Biochemist: How does a binder grip helices that mix greasy, flexible methionines with charged side chains? That is the problem posed by the nucleoid-associated protein CH364_08285 from Leptospira.

The target sequence is: MFGGAGGNKFDMLKQMKKMRSQVKTMEKELAGLNFVGISKNKLLSVTLDGKFQMKSIQIEDELLDKKDKNLLEKSIQEAYTKALQDAQAGAAKQMQAMGGFPGLGM

The starting nanobody, numbered sequentially rather than by an antibody scheme, is: QVQLVESGGGLVQAGGSLRLSCAASGSISIFNIMGWYRQAPGKERELVAAIIIAGLTNYADSVKGRFTISRDNAKNTVYLQMNSLKPEDTAVYYCNFIDPDTDESIDDLPSYWGKGTPVTVSS

Structure prediction before any mutation:
């Protein structure tokens, strides 16, 4: 229950604190998700979380043994692009499943 | 420090429309909560609308169906489209953001406010 008629500074501050707490919970859930993208040659993978942060990159020795800078750079781009596409779709689905942006009651 | 600049306010007849813009200077996370607030003469500031990542929004009951908040993350800009305006919408409109990862007190939020943009809706 928020304060009196015509708006109340404490009401607004309580709403802001509630929003921050709700989003922090959403971010924590998204940070627990993992989305793996793999290059076309299957020698490099990138893992992103639901906040689109890179958690890991794994490179097979075979790719390094090729000593081909252009191929390595392309593999990184391919793996990252795939992981990002999946993370964007997955994060949106997860937020919908959590009930969106609940509870402002305004 | 992020600075916020509101624009788009003015005088408009009841039933009319205005589009407010809030441009942020500096780096803003896509997880920051962007919001529009308003303060009518003699009243306390109140939350009008909020938006976060993926376009999740919420609105005060008094503006639902008439106001739309949107966000352009590439431009660090938040918009408030105000349709079917009423005299009771007359206020100075402010934007703000909330960083969900900061330990900063909400009570210090006046330092995150813009100057505001006044809106007057005539009868």
């Amino acid at each position: 229950m928020f304060g009196g008629a015509g708006g109340n500074k404490f009401d607004m501050l309580k709403q802001m604190k509630k929003m921050r707490s709700q989003v922090k919970t959403m971010e924590k859930e998204l940070a627990g998700l993992n989305f793996v993208g793999i290059s076309k040659n299957k020698l490099l993978s990138v893992t992103l979380d639901g906040k689109f942060q890179m958690k890991s990159i794994q490179i097979e020795d075979e790719l390094l043994d090729k000593k081909d800078k252009n191929l390595l750079e392309k593999s990184i781009q391919e793996a990252y692009t795939k992981a990002l596409q999946d993370a964007q779709a997955g994060a949106a689905k997860q937020m919908q499943a959590m009930g969106g942006f609940p509870g402002l009651g305004m | 420090q992020v600075q916020l600049v509101e624009s788009g306010g003015g005088l408009v007849q009841a039933g009319g429309s205005l589009r407010l813009s809030c441009a942020a200077s500096g780096s803003i996370s896509i997880f920051n909560i962007m919001g529009w607030y308003r303060q009518a003469p003699g009243k306390e500031r109140e939350l009008v609308a909020a938006i976060i990542i993926a376009g999740l929004t919420n609105y005060a009951d008094s503006v639902k169906g008439r106001f739309t908040i949107s966000r352009d993350n590439a431009k660090n800009t938040v918009y408030l489209q105000m349709n079917s305006l009423k005299p009771e919408d007359t206020a100075v409109y402010y934007c703000n953001f909330i960083d969900p990862d900061t330990d900063e007190s909400i009570d210090d939020l006046p330092s995150y406010w813009g100057k505001g943009t006044p809106v007057t809706v005539s009868s």

Structural biologist: All the structures and binding effects here are computed, and none is measured. Each round modifies the incumbent, the best design so far, and is judged against it.

Biochemist: Before I put I53L on the order sheet, does it hurt binding?

Structural biologist: No, it is predicted to be essentially neutral, so the incumbent stays. Either isomer at this CDR2 position rests against target M95. A hydrogen bond from binder N58 to the backbone of target F101 disappears without evident cost.

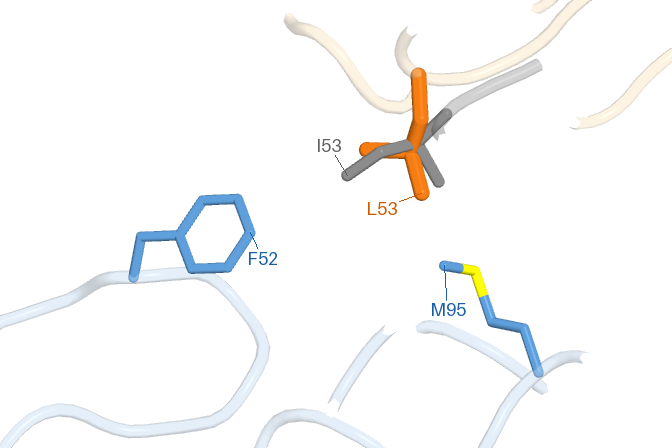
I53L near target F52 and M95, with the old side chain gray, the new one orange and target residues blue. In every panel, a dashed line is a polar contact in that particular model; the text follows the consensus of the predictions, so the two can differ.

Biochemist: Is F31R with P100W deleterious?

Structural biologist: Yes, severely, in the prediction. F31 in CDR1 normally touches target E27, L30 and K51, and P100 in CDR3 touches target V23. The variant cannot be placed reliably, and neither substitution can be blamed alone.

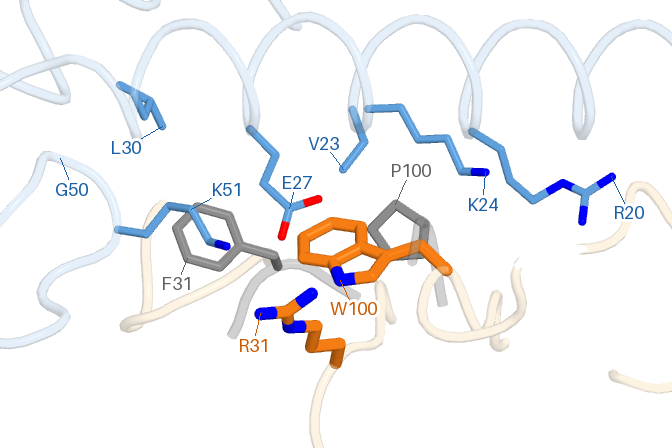
F31R and P100W with target V23, E27, L30 and K51.

Biochemist: Could N58L, I98W and P100G together weaken the interaction?

Structural biologist: Yes, they likely weaken it greatly. In the incumbent, N58 in CDR2 meets target F101 and L104, while I98 and P100 in CDR3 cover target M16, R20 and V23. No trustworthy complex emerges, so crowding by tryptophan or loosening by glycine is only a guess.

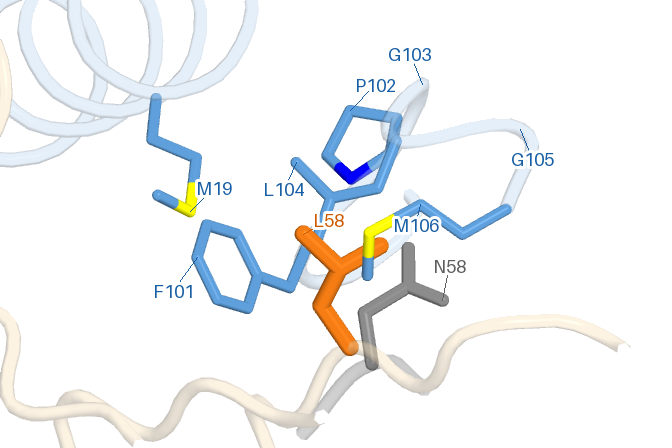
N58L, overlaid on the earlier pose, near target F101 and L104.

Biochemist: Does P100A enhance binding?

Structural biologist: No, predicted binding is about the same, and the incumbent stays. Alanine still reaches target V23, which suggests that this contact does not require the proline ring.

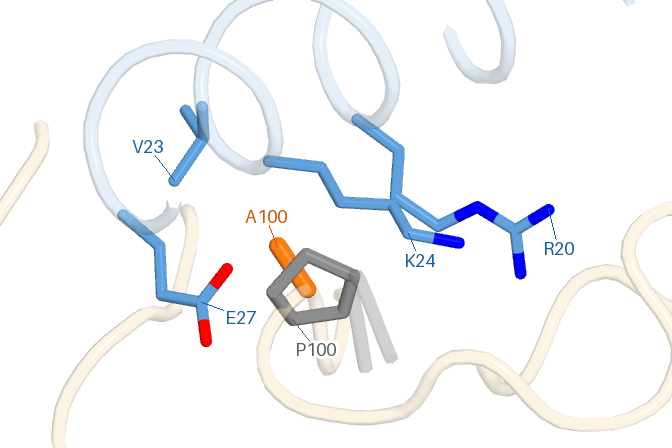
P100A beside target V23, K24 and E27.

Biochemist: Before I order G55A with N58V, does the pair hurt binding?

Structural biologist: No, it is predicted to help, and it becomes the incumbent. In CDR2, glycine 55 has no stable partner, whereas alanine reaches target Q88. Valine 58 gives up the backbone hydrogen bond but lies against target F101 and L104. Added nonpolar contact may explain the gain, though the credit cannot be divided.

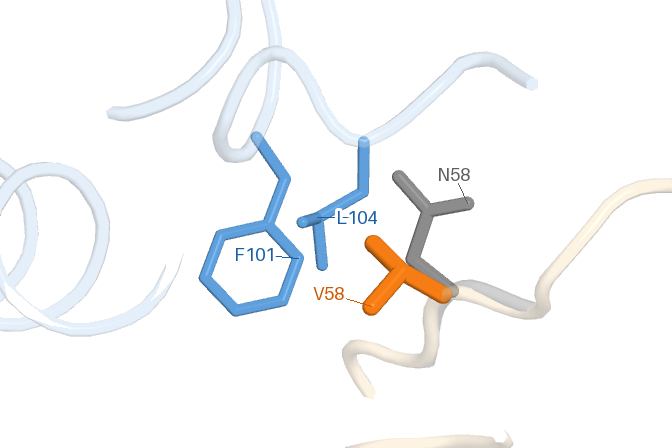
N58V with target F101 and L104.

Biochemist: Is the combination of I52V, I53F and V58Y deleterious?

Structural biologist: No, it is computed to be advantageous, and all three CDR2 substitutions carry forward. Shortening binder residue 52 leaves it just grazing target V23 and F101. Residue 53 goes from touching target M26 and F52 to covering target F52, A91, A92 and M95. Tyrosine 58 keeps valine's partners and adds a hydrogen bond to target Q15. A ring with a polar tip plausibly suits that mixed patch, but its contribution is not isolated.

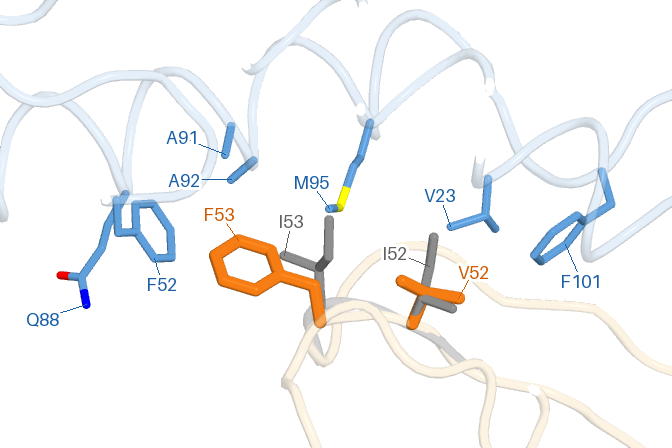
I52V and I53F among target V23, F52, A91, A92, M95 and F101.

Biochemist: Could V52T, Y58R and D107N weaken the interaction?

Structural biologist: Yes, a large loss is expected. V52 and CDR3's D107 only skim the target, so I suspect the charge replacing the ring beside target F101 and L104. With three substitutions and no dependable pose, that remains an inference.

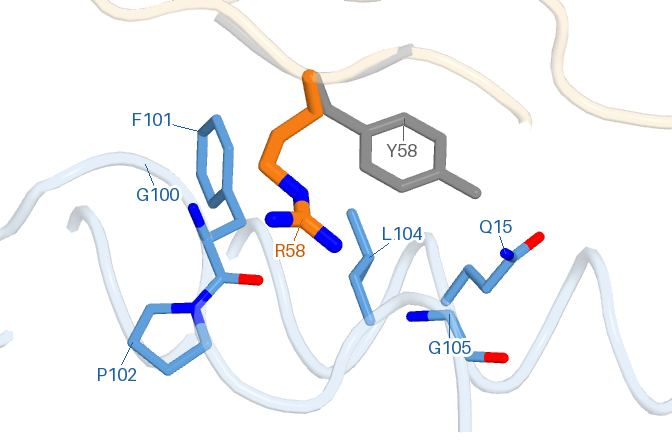
Y58R, overlaid on the earlier pose, near target Q15, F101 and L104.

Biochemist: Does D101W enhance binding?

Structural biologist: No, it reduces predicted binding. This CDR3 aspartate sits near the like charge of target E27, and tryptophan replaces that with packing against target K24 and E27. However, binder I30 and F53 lose target F52, and binder F31 loses target M95, which may outweigh the local relief.

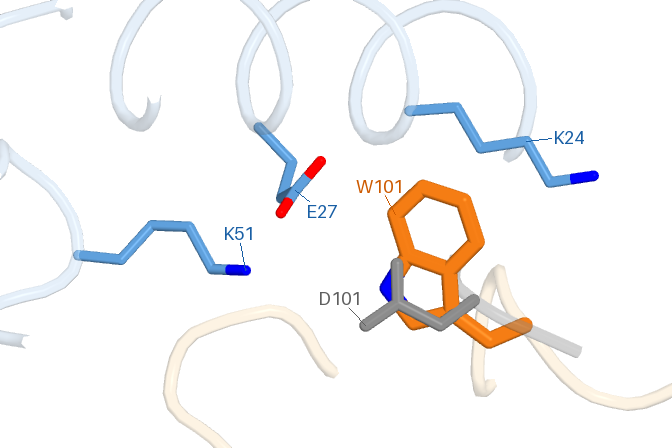
D101W with target K24, E27 and K51.

Biochemist: Before Y59F goes on the order sheet, does it hurt binding?

Structural biologist: No, it is modelled as essentially neutral, and it is not kept. Neither ring at this CDR2 position makes lasting contact with the target, so the hydroxyl probably matters little.

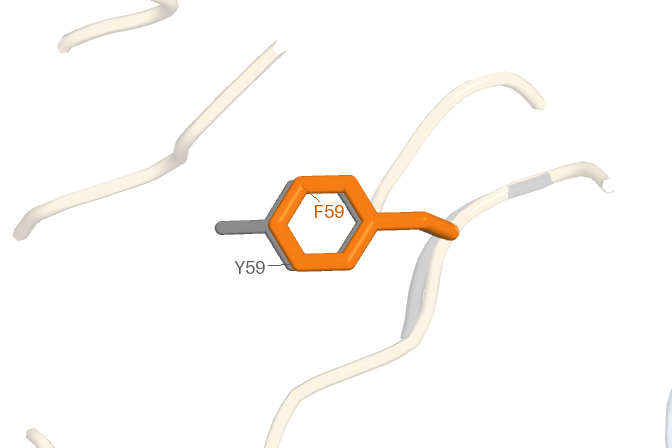
Y59F, with no target residue close enough to draw.

Biochemist: Is F31Y with T102S deleterious?

Structural biologist: Yes, it is predicted to be. Tyrosine retains target E27, L30 and K51 and hydrogen-bonds to the backbone of target G50, but loses target M95. Residue 102 in CDR3 merely brushes target R20 either way. That points toward position 31 without proving it, and shows that an extra hydrogen bond need not mean a better design.

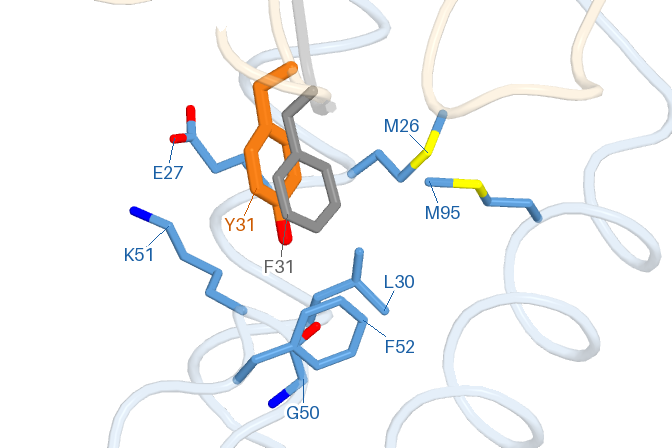
F31Y among target E27, L30, G50, K51 and M95.

Biochemist: Could F53S weaken the interaction?

Structural biologist: Unlikely; it is predicted to strengthen it, and it becomes the incumbent. Serine surrenders the ring's packing against target F52, A91 and A92 and hardly reaches target M95. Meanwhile, binder F31, V52 and A55 gain target M26, M95 and Q96, respectively. My inference is that removing bulk lets the neighbours settle closer.

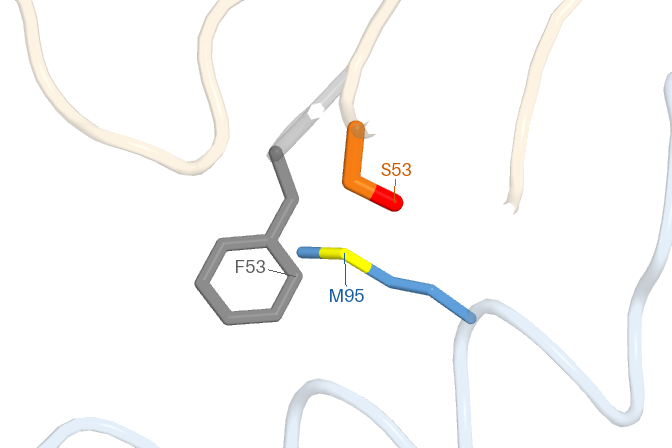
F53S beside target M95.

Biochemist: Does I98Y enhance binding?

Structural biologist: No, modelled binding falls sharply. Isoleucine lies against target M16 and R20. Tyrosine keeps the arginine and hydrogen-bonds to it but leaves the methionine, and the binder shifts, with framework Y37 also losing target M16. This spot may have little room for an aromatic ring.

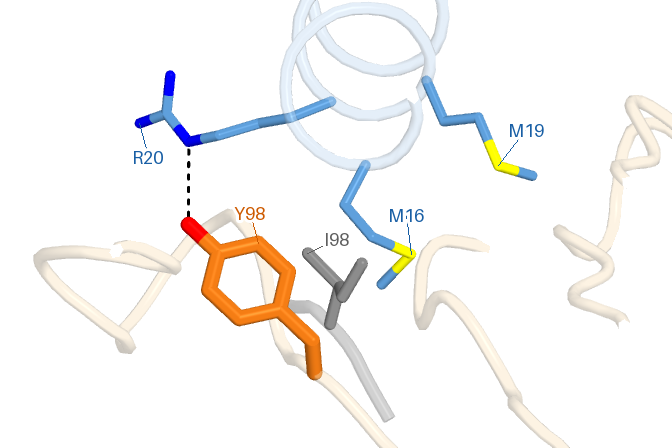
I98Y with target M16, M19 and R20.

Biochemist: Before I order F31Q, does it hurt binding?

Structural biologist: Yes, predicted binding suffers badly. Phenylalanine now spans target M26, E27, L30, K51 and M95, while the glutamine variant finds no convincing placement. A flexible amide is presumably a poor replacement for a flat, nonpolar ring.

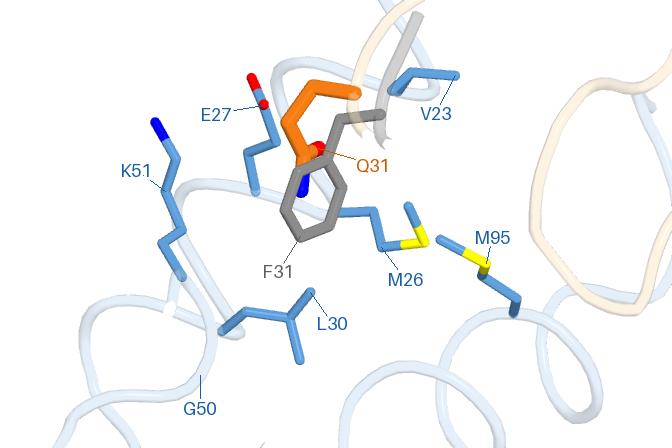
F31Q, overlaid on the earlier pose, near target M26, L30, K51 and M95.

Biochemist: Is F31P deleterious?

Structural biologist: Yes, strongly so in the prediction. Proline touches target V23, M26 and E27 but misses target L30, K51 and M95. The binder moves, and its Y37 comes off target M12 and M16. Shorter reach and a constrained backbone could both contribute.

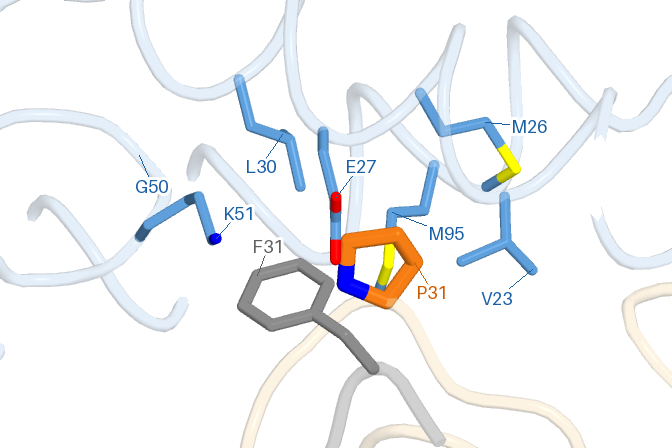
F31P with target V23, M26, E27 and L30.

Biochemist: Could F31L with L56Y weaken the interaction?

Structural biologist: Yes, a large weakening is expected. Leucine 31 holds only target E27 and K51. In CDR2, tyrosine 56 keeps target M95 and G100 but loses target M26, M98 and F101. Both positions shed nonpolar partners, so shape seems to matter, and either could be responsible.

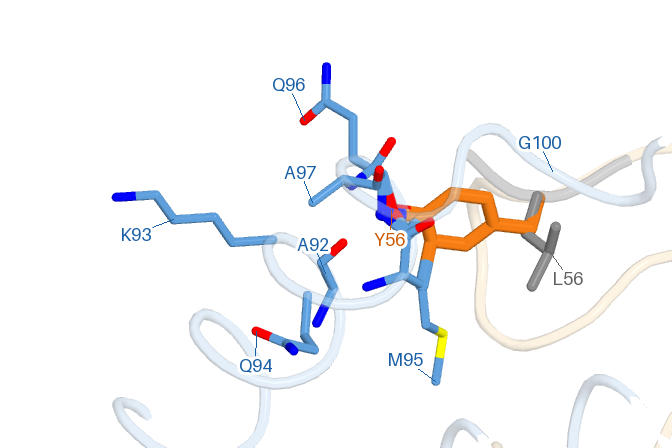
L56Y near target M95, Q96 and G100.

Biochemist: Does D101N enhance binding?

Structural biologist: No, it greatly reduces computed binding. In this incumbent, the aspartate is still near target E27 but also forms a salt bridge with target K51. Asparagine exchanges that bridge for a hydrogen bond to target E27, and the binder repositions. Since tryptophan also fares worse here, the negative charge may be worth its awkward neighbour.

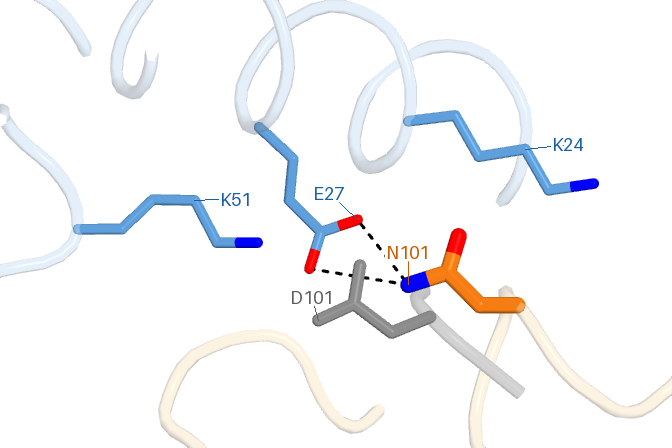
D101N with target K24, E27 and K51.

Biochemist: Before I order A55S, Y58L and I98L together, do they hurt binding?

Structural biologist: Yes, predicted binding suffers heavily. Residue 55 leaves target Q96 to hydrogen-bond with the backbone of target G99. Residue 58 loses its hydrogen bond and target L104, lying instead against target M12, Q15 and M16. Leucine 98 loses target R20 and scarcely meets target M16. The whole pose changes, so no single cause stands out.

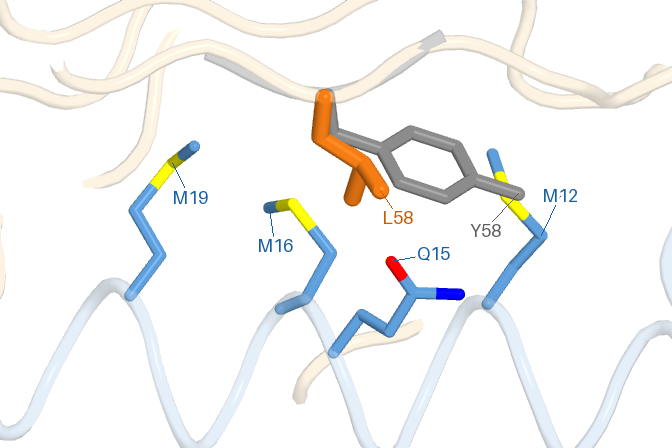
Y58L with target M12, Q15, M16 and M19.

Biochemist: Which design comes out best overall?

Structural biologist: The one carrying I52V, I53S, G55A and N58Y relative to the start, all in CDR2. It is predicted to be far better than the starting nanobody, with moderate confidence in its interface.

Its sequence is: QVQLVESGGGLVQAGGSLRLSCAASGSISIFNIMGWYRQAPGKERELVAAIVSAALTYYADSVKGRFTISRDNAKNTVYLQMNSLKPEDTAVYYCNFIDPDTDESIDDLPSYWGKGTPVTVSS

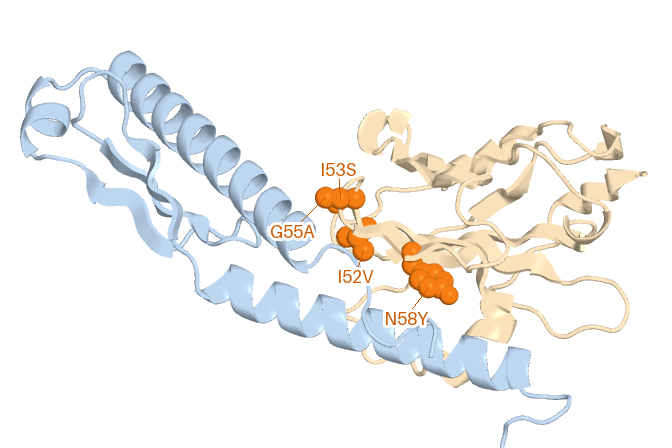
The whole final complex, target pale blue and binder pale orange, with side chains that differ from the start as orange spheres.

Biochemist: So what does this target want from a binder?

Structural biologist: The predictions favor well-fitted nonpolar side chains over its methionines: phenylalanine at binder position 31, isoleucine at 98 and probably leucine at 56. Binder Y37, L47, I106 and W113 also cover the helix running from target M12 to R20, though no round tests them. Position 53 does better with a small serine than with phenylalanine. Alanine 55, valine 52 and tyrosine 58, with its hydrogen bond to target Q15, are supported only in combinations. Aspartate is preferred at 101, within reach of target K51.

The predictions argue against polar or smaller replacements at 31, aromatic bulk at 98, removing the charge at 101, and gaining a hydrogen bond at the expense of packing against the target's methionines.